Side-chain swaps in a nanobody against an SH3 domain-containing protein

The target was an SH3 domain-containing protein from Nonomuraea, possibly a single domain of it.

Target sequence: MHVRQSAVTGLLACAALGGLLTAPPAGALQMHDFTVDGVAIRSEPRAGAAPNGLGNPGDGFEPNRSAEHELYRCDERFDSTLWYHGRNATTGVVGWVPACHLIDPD

Starting nanobody, numbered sequentially along the chain: EVQLVESGGGVVQPGGSLRLSCAASGFIDSIRGMYWYRQAAGIERELIASITRGGRTYYVDSVKGRFTISRDNSENTMYLQMNSLRAEDTGLYYCTAIVAERLSEGYYRYSFYWGQGTLVTVSS

This is the structural model for those sequences.
């Protein structure tokens, strides 16, 4: 019997307690990159949160953790309940980005 | 939908080995990455190892050199070979996956799927 848990439930138990589910060291994880210009890197993983800064393709994004949070619609093709916390590798801005605005390294 | 089923947990002596498996089924082409998390009693779930669709691996420091994550050629099954086990490795081990799931024609959702967990107990 398989159990599908929404990552919100499992990750909220960890993330809501202030826990970090992942702490990928920068040297072990490869950068993701931004899919479009002007991606907000937000202070909290929700659409209404103030951006700390922006990301653009070519900047790179170094994730340090991921968690399920508020559903975010990137465009007419993609949405995401998955958010990454990390750092813009060019500008140093730190914050949350929905997965649908990032390109996987592979 | 994607379904993840773990197996291979059990009781083992310190210094022993176990091999965990995670079988994926359903819309497996939508899987972007797979992960092993563990949870000891009274502690948050922690990421311990991951493998990307392209085969690149990551390990937290506490398991480097002792654990090996891999997937088979079909990419339907992920494995965690655990060697030199220690008491602190005791816990529930969860298989997880990042999935870009098709909700309708041309429309996708990124989400995170969890298996049910398999218990690993390291005791003398």
């Amino acid at each position: 019997m398989h159990v599908r848990q929404s990552a919100v439930t499992g990750l909220l138990a960890c993330a809501a307690l202030g826990g970090l589910l992942t702490a990928p060291p920068a040297g072990a994880l490869q950068m993701h990159d931004f899919t479009v210009d002007g991606v907000a890197i937000r202070s909290e993983p929700r659409a209404g949160a103030a951006p700390n800064g922006l990301g653009n393709p070519g900047d790179g994004f170094e994730p340090n953790r991921s968690a399920e949070h508020e559903l975010y619609r990137c465009d007419e093709r993609f949405d995401s309940t998955l958010w990454y916390h990390g750092r813009n590798a060019t500008t140093g801005v730190v914050g949350w980005v929905p997965a649908c605005h990032l390109i996987d390294p592979d | 939908e994607v379904q993840l089923v773990e197996s291979g947990g059990g009781v083992v002596q310190p210094g022993g080995s176990l091999r965990l498996s995670c079988a994926a089924s359903g819309f497996i082409d939508s899987i972007r990455g797979m992960y092993w998390y563990r949870q000891a009693a009274g502690i948050e779930r922690e990421l311990i190892a991951s493998i990307t669709r392209g085969g690149r691996t990551y390990y937290v420091d506490s398991v480097k050199g002792r654990f090996t994550i891999s997937r088979d050629n079909s990419e339907n099954t992920m494995y965690l070979q655990m060697n030199s086990l220690r008491a602190e490795d005791t816990g529930l081990y969860y298989c997880t996956a990042i999935v870009a799931e098709r909700l309708s024609e041309g429309y996708y959702r990124y989400s995170f799927y969890w298996g049910q967990g398999t218990l690993v107990t390291v005791s003398s």

Nothing was measured in a lab: every structure and every effect described here was predicted by computer.

The first variant, R32S/R102E/Y107E, was predicted to bind worse than the start, which remained the parent sequence. In the binder's CDR3, Y107 had rested against target R73 and E76 through D79, hydrogen bonding to D79. The variant could not be placed reliably, but trading that ring for a negative charge near two acidic residues was a plausible cost.

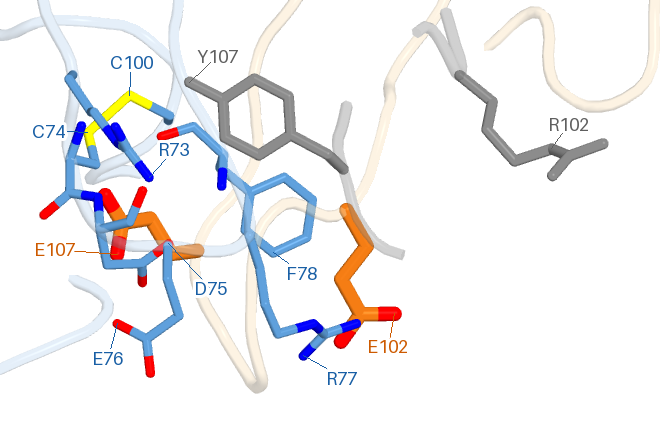
Y107E and R102E laid onto the parent pose near target R73, E76 and F78, with old side chains gray, new ones orange and target residues blue. Throughout, dashed lines are the polar contacts of just the one model drawn; the text counts only contacts that most of the models share.

Y107W/Y108K/R109H also lowered predicted binding and left the pose uncertain. Binder Y108 had paired its backbone with target R77 and D79 and leaned on F78, while binder R109 had formed a salt bridge with D79. Histidine, shorter and mostly neutral, would probably replace that bridge poorly.

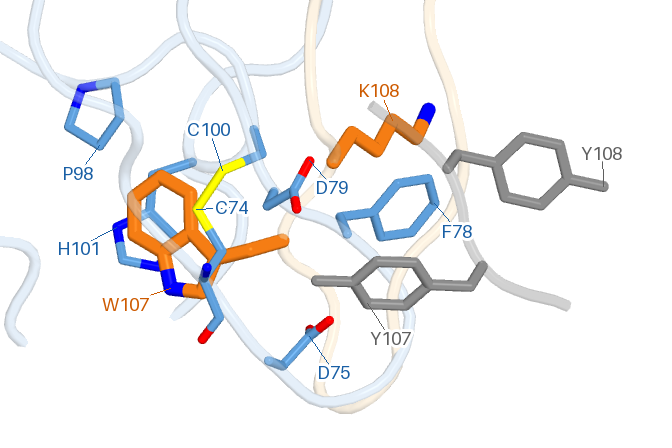
Y107W and Y108K on the parent pose, near target D75, F78 and D79.

With Y58F/G106L/Y108F, the nanobody was predicted to bind worse. Its CDR2 residue Y58 had lain against target P25, A28 and L29, and its G106 had grazed E76 and R77. No dependable complex emerged to show whether the missing hydroxyls or the loss of glycine's flexibility mattered.

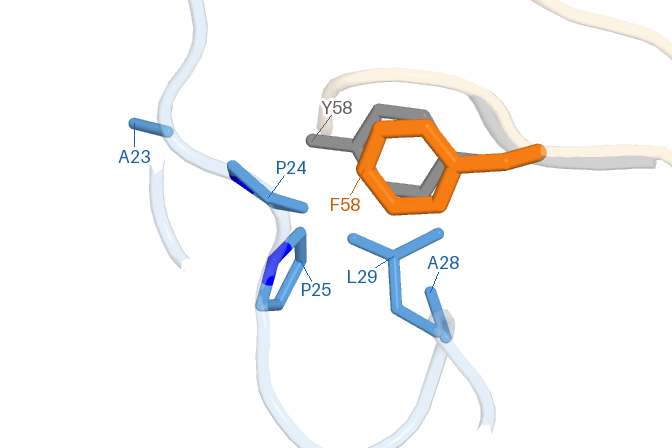
Y58F on the parent pose, beside target P25, A28 and L29.

Worse binding was predicted for I98Y/R109T/F112K, whose placement was unresolved. Binder I98 had touched target L82 and Y84, and binder F112 had met E68 through packing and a backbone hydrogen bond. Both sites changed chemistry just as the arginine that paired with target D79 was removed, so no single swap could be blamed.

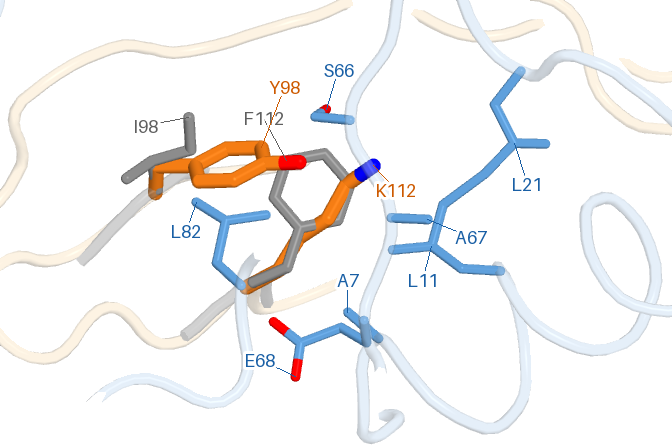
F112K and I98Y on the parent pose, near target S66, E68 and L82.

R56S/Y107G/Y113F was predicted to bind worse and had no trustworthy pose. Binder R56 had only brushed target P105, and binder Y113 had made no steady contact. The likeliest loss was therefore at 107, where glycine left no side chain to cover the target patch around R73 and F78.

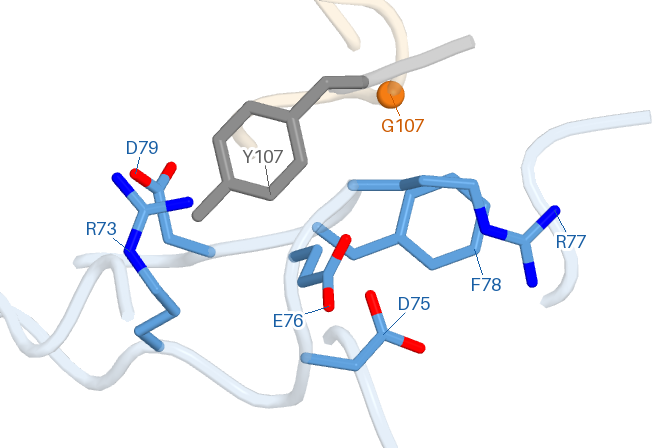
Y107G with target R73, E76, R77, F78 and D79.

For T52I/G54Y/R109M, predicted binding again fell. Binder T52 had hydrogen bonded to target D106, with binder G54 close by. The new geometry was uncertain, but isoleucine has no hydroxyl, and methionine offers some of arginine's length without the charge that suited target D79.

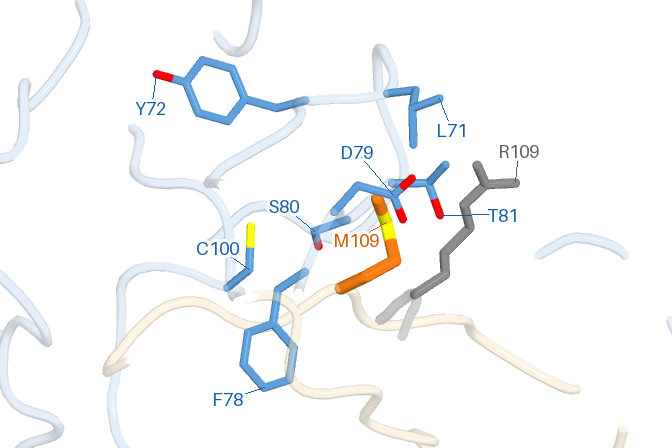
R109M on the parent pose, near target L71 and D79.

The variant R56W/Y110F/S111A was expected to bind worse. Binder Y110 had nestled among target F78, S80, A99 and C100 and paired its backbone with D79 and T81. Phenylalanine keeps both ring and backbone, so those contacts did not explain the result, and no reliable new ones were available.

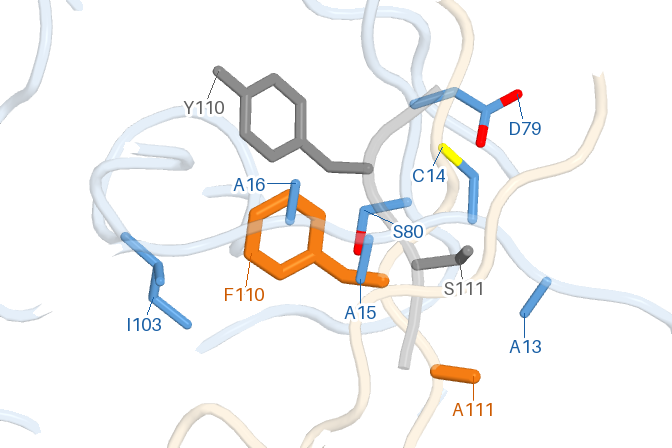
Y110F and S111A with target C14, D79, S80 and I103.

I98Y/L103Y/S111D was predicted to bind worse, with no settled placement. Tyrosine at 98 may have been too bulky beside target L82 and Y84. Binder S111 had lightly touched target E68 and T81, so an aspartate there might also have been repelled by E68.

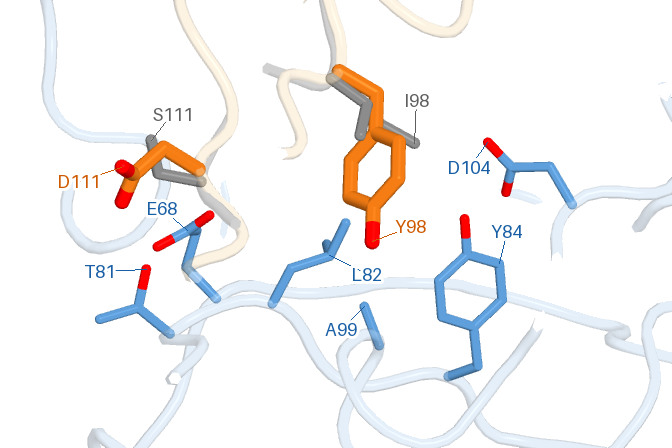
I98Y and S111D on the parent pose, near target E68, T81, L82 and Y84.

Y107Q/R109A/Y110F likewise gave worse predicted binding and an ill-defined complex. Binder Y107 and R109 had both engaged target D79. Glutamine can hydrogen bond but lacks a broad ring, and alanine can form no salt bridge, which probably loosened the hold on that aspartate.

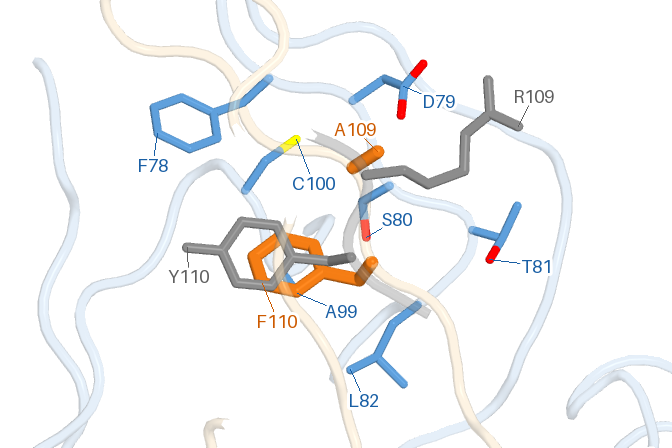
Y110F and R109A on the parent pose, near target F78, D79 and C100.

The swaps R56H/Y58I/Y108W were predicted to make binding worse. They removed the ring beside target P25, A28 and L29 and enlarged the one against target F78. Either could have spoiled the fit, though the pose was too uncertain to tell.

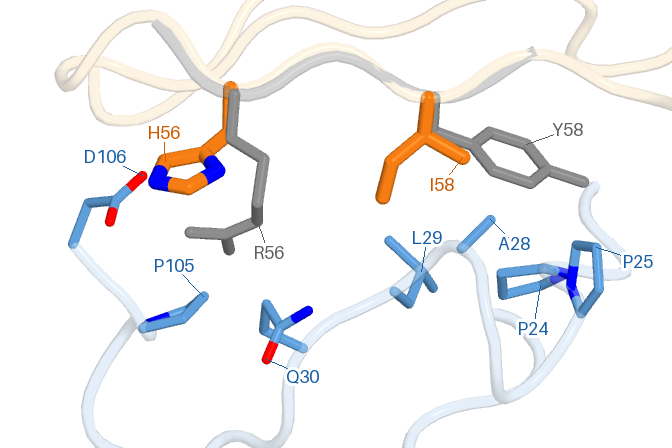
Y58I and R56H on the parent pose, near target A28, L29 and P105.

R53Q/I98D was predicted to bind far better and became the parent sequence. Where binder I98 had only packed against target L82 and Y84, D98 kept the L82 contact and hydrogen bonded to Y84, whose hydroxyl is a natural partner for a carboxylate. Binder Q53 grazed target D104, whereas R53 had lacked a steady partner. The pose shifted, letting binder R32 hydrogen bond to the backbone of target A99 and L102, and binder T52 meet Q30. The bond to Y84 was an attractive explanation, but neither swap was tested alone.

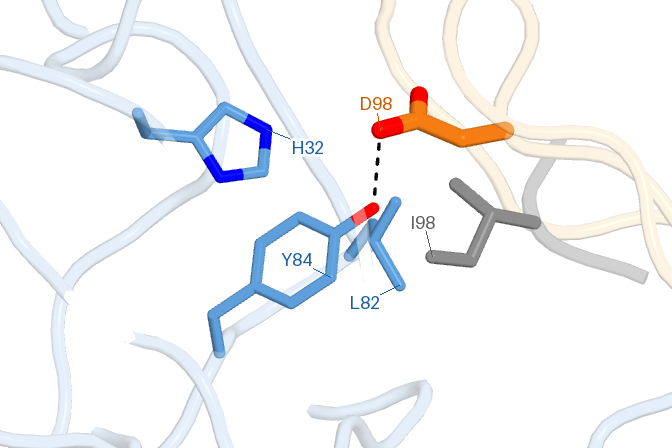
I98D with target H32, L82 and Y84.

Against this new parent sequence, I28F/R109S/Y110F was predicted to bind far worse, and its position on the target was unclear. Binder I28 had made no lasting contact, and position 110 stayed aromatic. Suspicion thus fell on serine at 109, which lacks arginine's reach toward target L71 and its charge for D79.

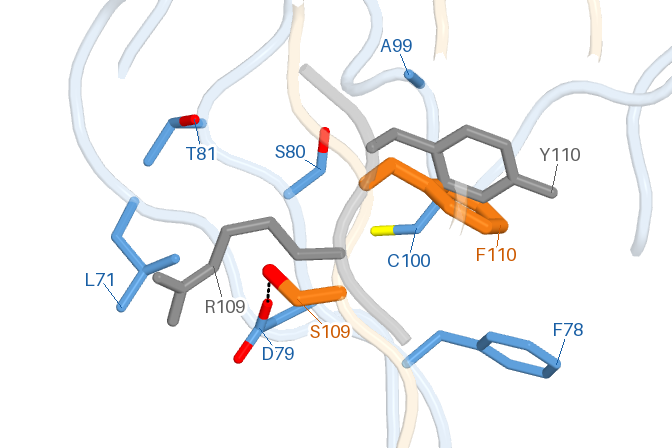
Y110F and R109S with target L71, F78, D79 and C100.

Far worse binding was also predicted for Y58F/S111I/F112D. In a shifted pose, the binder's ring at 58 moved from target A28 to M31, and I111 lost serine's hydrogen bond to target T81. Binder D112 gained a hydrogen bond to target S66 but sat close to the like charge of E68. Binder T52 and Y107 also lost their packing against target Q30 and D79, respectively, so the damage may have been spread widely.

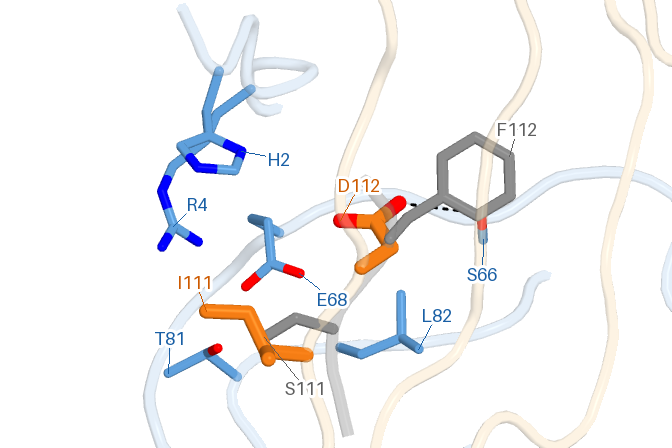
F112D and S111I with target S66, E68, T81 and L82.

D98Y/Y107T was predicted to bind far worse and gave no credible pose. It removed the aspartate bonded to target Y84 and the tyrosine bonded to target R73 and D79. Threonine has a hydroxyl too, but was probably too short to span that patch.

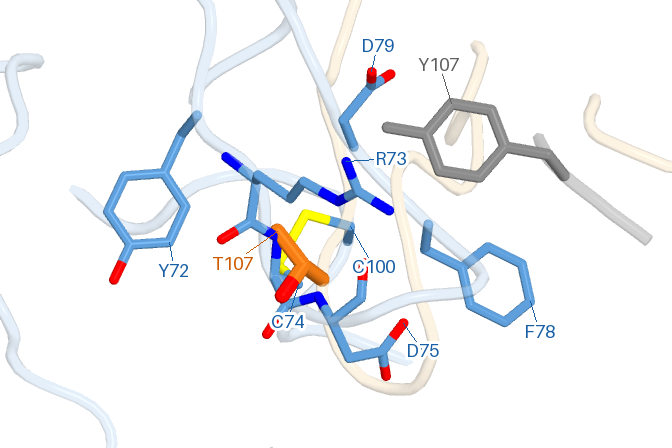
Y107T on the parent pose, near target R73, F78 and D79.

Predicted binding dropped sharply with R32T/Y35F/Y108R. Binder R32 had reached the backbone of target A99 and L102, while binder Y35 and Y108 had rested on L29 and F78, respectively. The new contacts could not be established, but shortening residue 32 and removing the ring at 108 were both plausible costs.

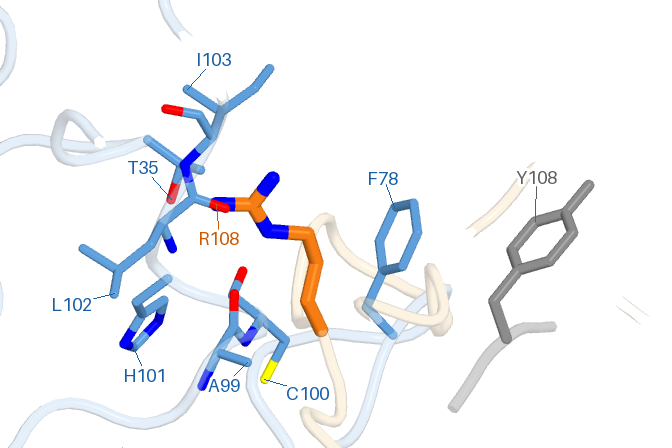
Y108R on the parent pose, near target F78, A99 and C100.

Q53R/R109T was expected to bind far worse, and its docking was uncertain. It restored the original arginine at 53 and removed the one that lay on target L71 and paired with D79. Losing that salt bridge fitted the earlier results, although the reversion may also have contributed.

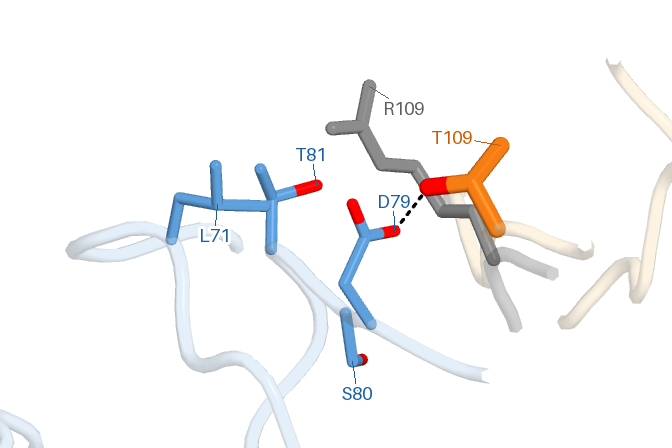
R109T with target L71, D79, S80 and T81.

E101R/Y110F/F112E was predicted to bind better and was carried forward as the parent sequence. Binder F110 stopped packing against target S80 but kept F78, A99, C100 and its backbone bonds, suggesting that the hydroxyl was dispensable. Binder E112 retained the contacts with target E68 and L82 and added a hydrogen bond to S66. Being longer than aspartate, it perhaps held its charge farther from E68. Binder R101 had no steady partner, where E101 had grazed target H2. As the pose adjusted, binder Y35 and S50 settled against target Q30, and binder L47 against A28. The gain could not be assigned to one swap.

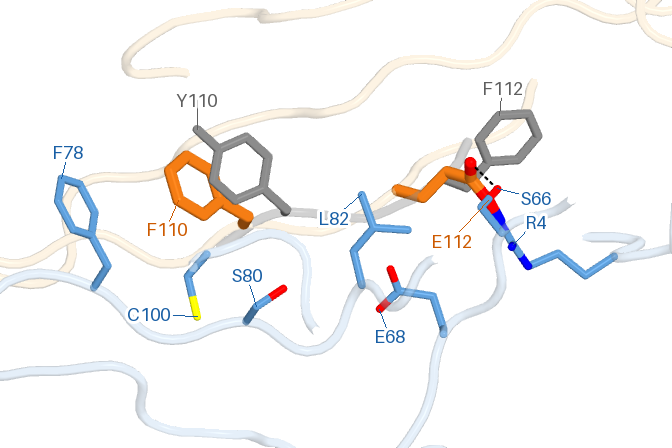
Y110F and F112E with target S66, E68, F78 and C100.

For T52Y/R109S/E112K, the prediction was far worse binding. Binder Y52 lost threonine's hydrogen bond to target D106, and binder S109 gave up the L71 contact and reduced the D79 salt bridge to a hydrogen bond. Binder K112 kept glutamate's partners, so its contacts showed no obvious fault. The shifted pose gave binder R32 a salt bridge to target D104, but cost binder Y35, L47 and S50 contacts with target A28 and Q30.

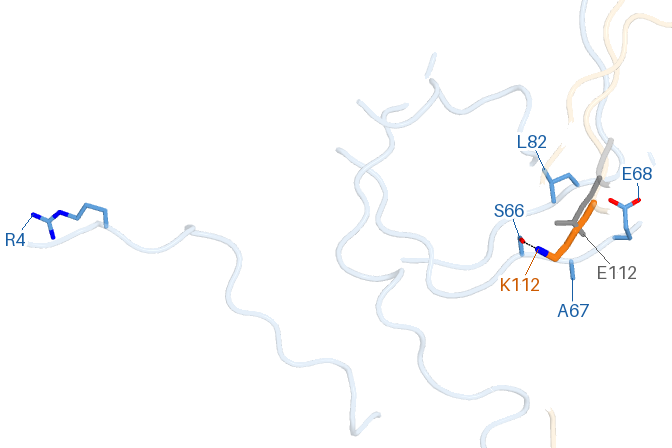
E112K with target R4, S66, E68 and L82.

M34N/G106W was predicted to bind far worse. Binder M34 had only skimmed target Q30, and N34 made no steady contact. Binder W106 brushed target R77, much as glycine had. Yet the pose moved, and binder Y35, L47 and S50 again lost contacts with target A28 and Q30. The effect may have been indirect, since this methionine usually points into a nanobody's core and glycine permits turns that tryptophan resists.

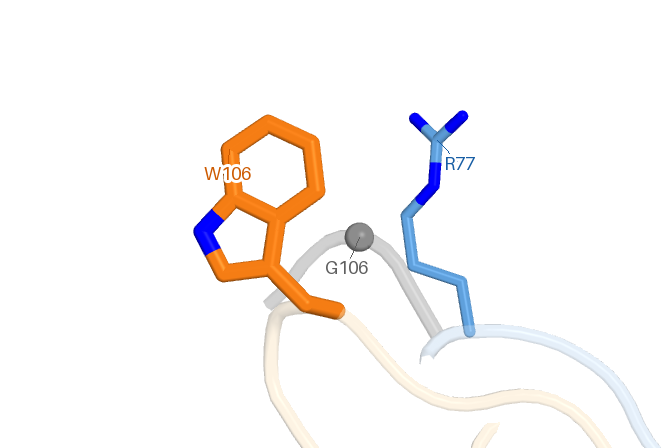
G106W beside target R77.

The best design overall carried R53Q/I98D/E101R/Y110F/F112E. It had a confidently modelled interface and was predicted to bind far better than the start.

Final sequence: EVQLVESGGGVVQPGGSLRLSCAASGFIDSIRGMYWYRQAAGIERELIASITQGGRTYYVDSVKGRFTISRDNSENTMYLQMNSLRAEDTGLYYCTADVARRLSEGYYRFSEYWGQGTLVTVSS

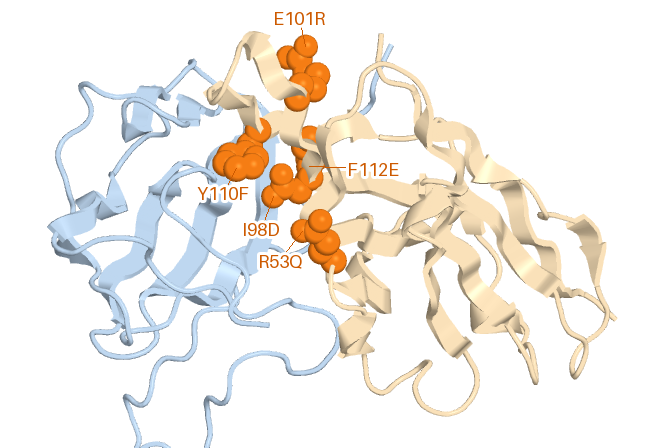
The whole final complex, with the target pale blue, the binder pale orange and side chains that differ from the start as orange spheres.

The predictions favored a CDR3 that paired its backbone with the target between R77 and L82. On the binder, this went with tyrosine at 107 over target R73 and E76 through D79, rings at 108 and 110 against target F78, and arginine at 109 for target L71 and D79. Polar side chains suited the neighboring positions: binder S111, E112 and D98 hydrogen bonded to target T81, S66 and Y84, respectively. Outside CDR3, the long binder R32 reached the target backbone, binder T52 and R56 engaged the acidic D104 and D106, and binder Y35, L47, S50 and Y58 lay along target A28 to Q30.

Because the swaps came in groups, the warnings for single positions remained inferences. The predictions disfavored every variant that replaced binder Y107, Y108, R109 or S111, put tyrosine at 98, or added bulk at 52 or 106. They favored keeping the aromatic and charged grip around target F78 and D79 while adding hydrogen bonds beside it.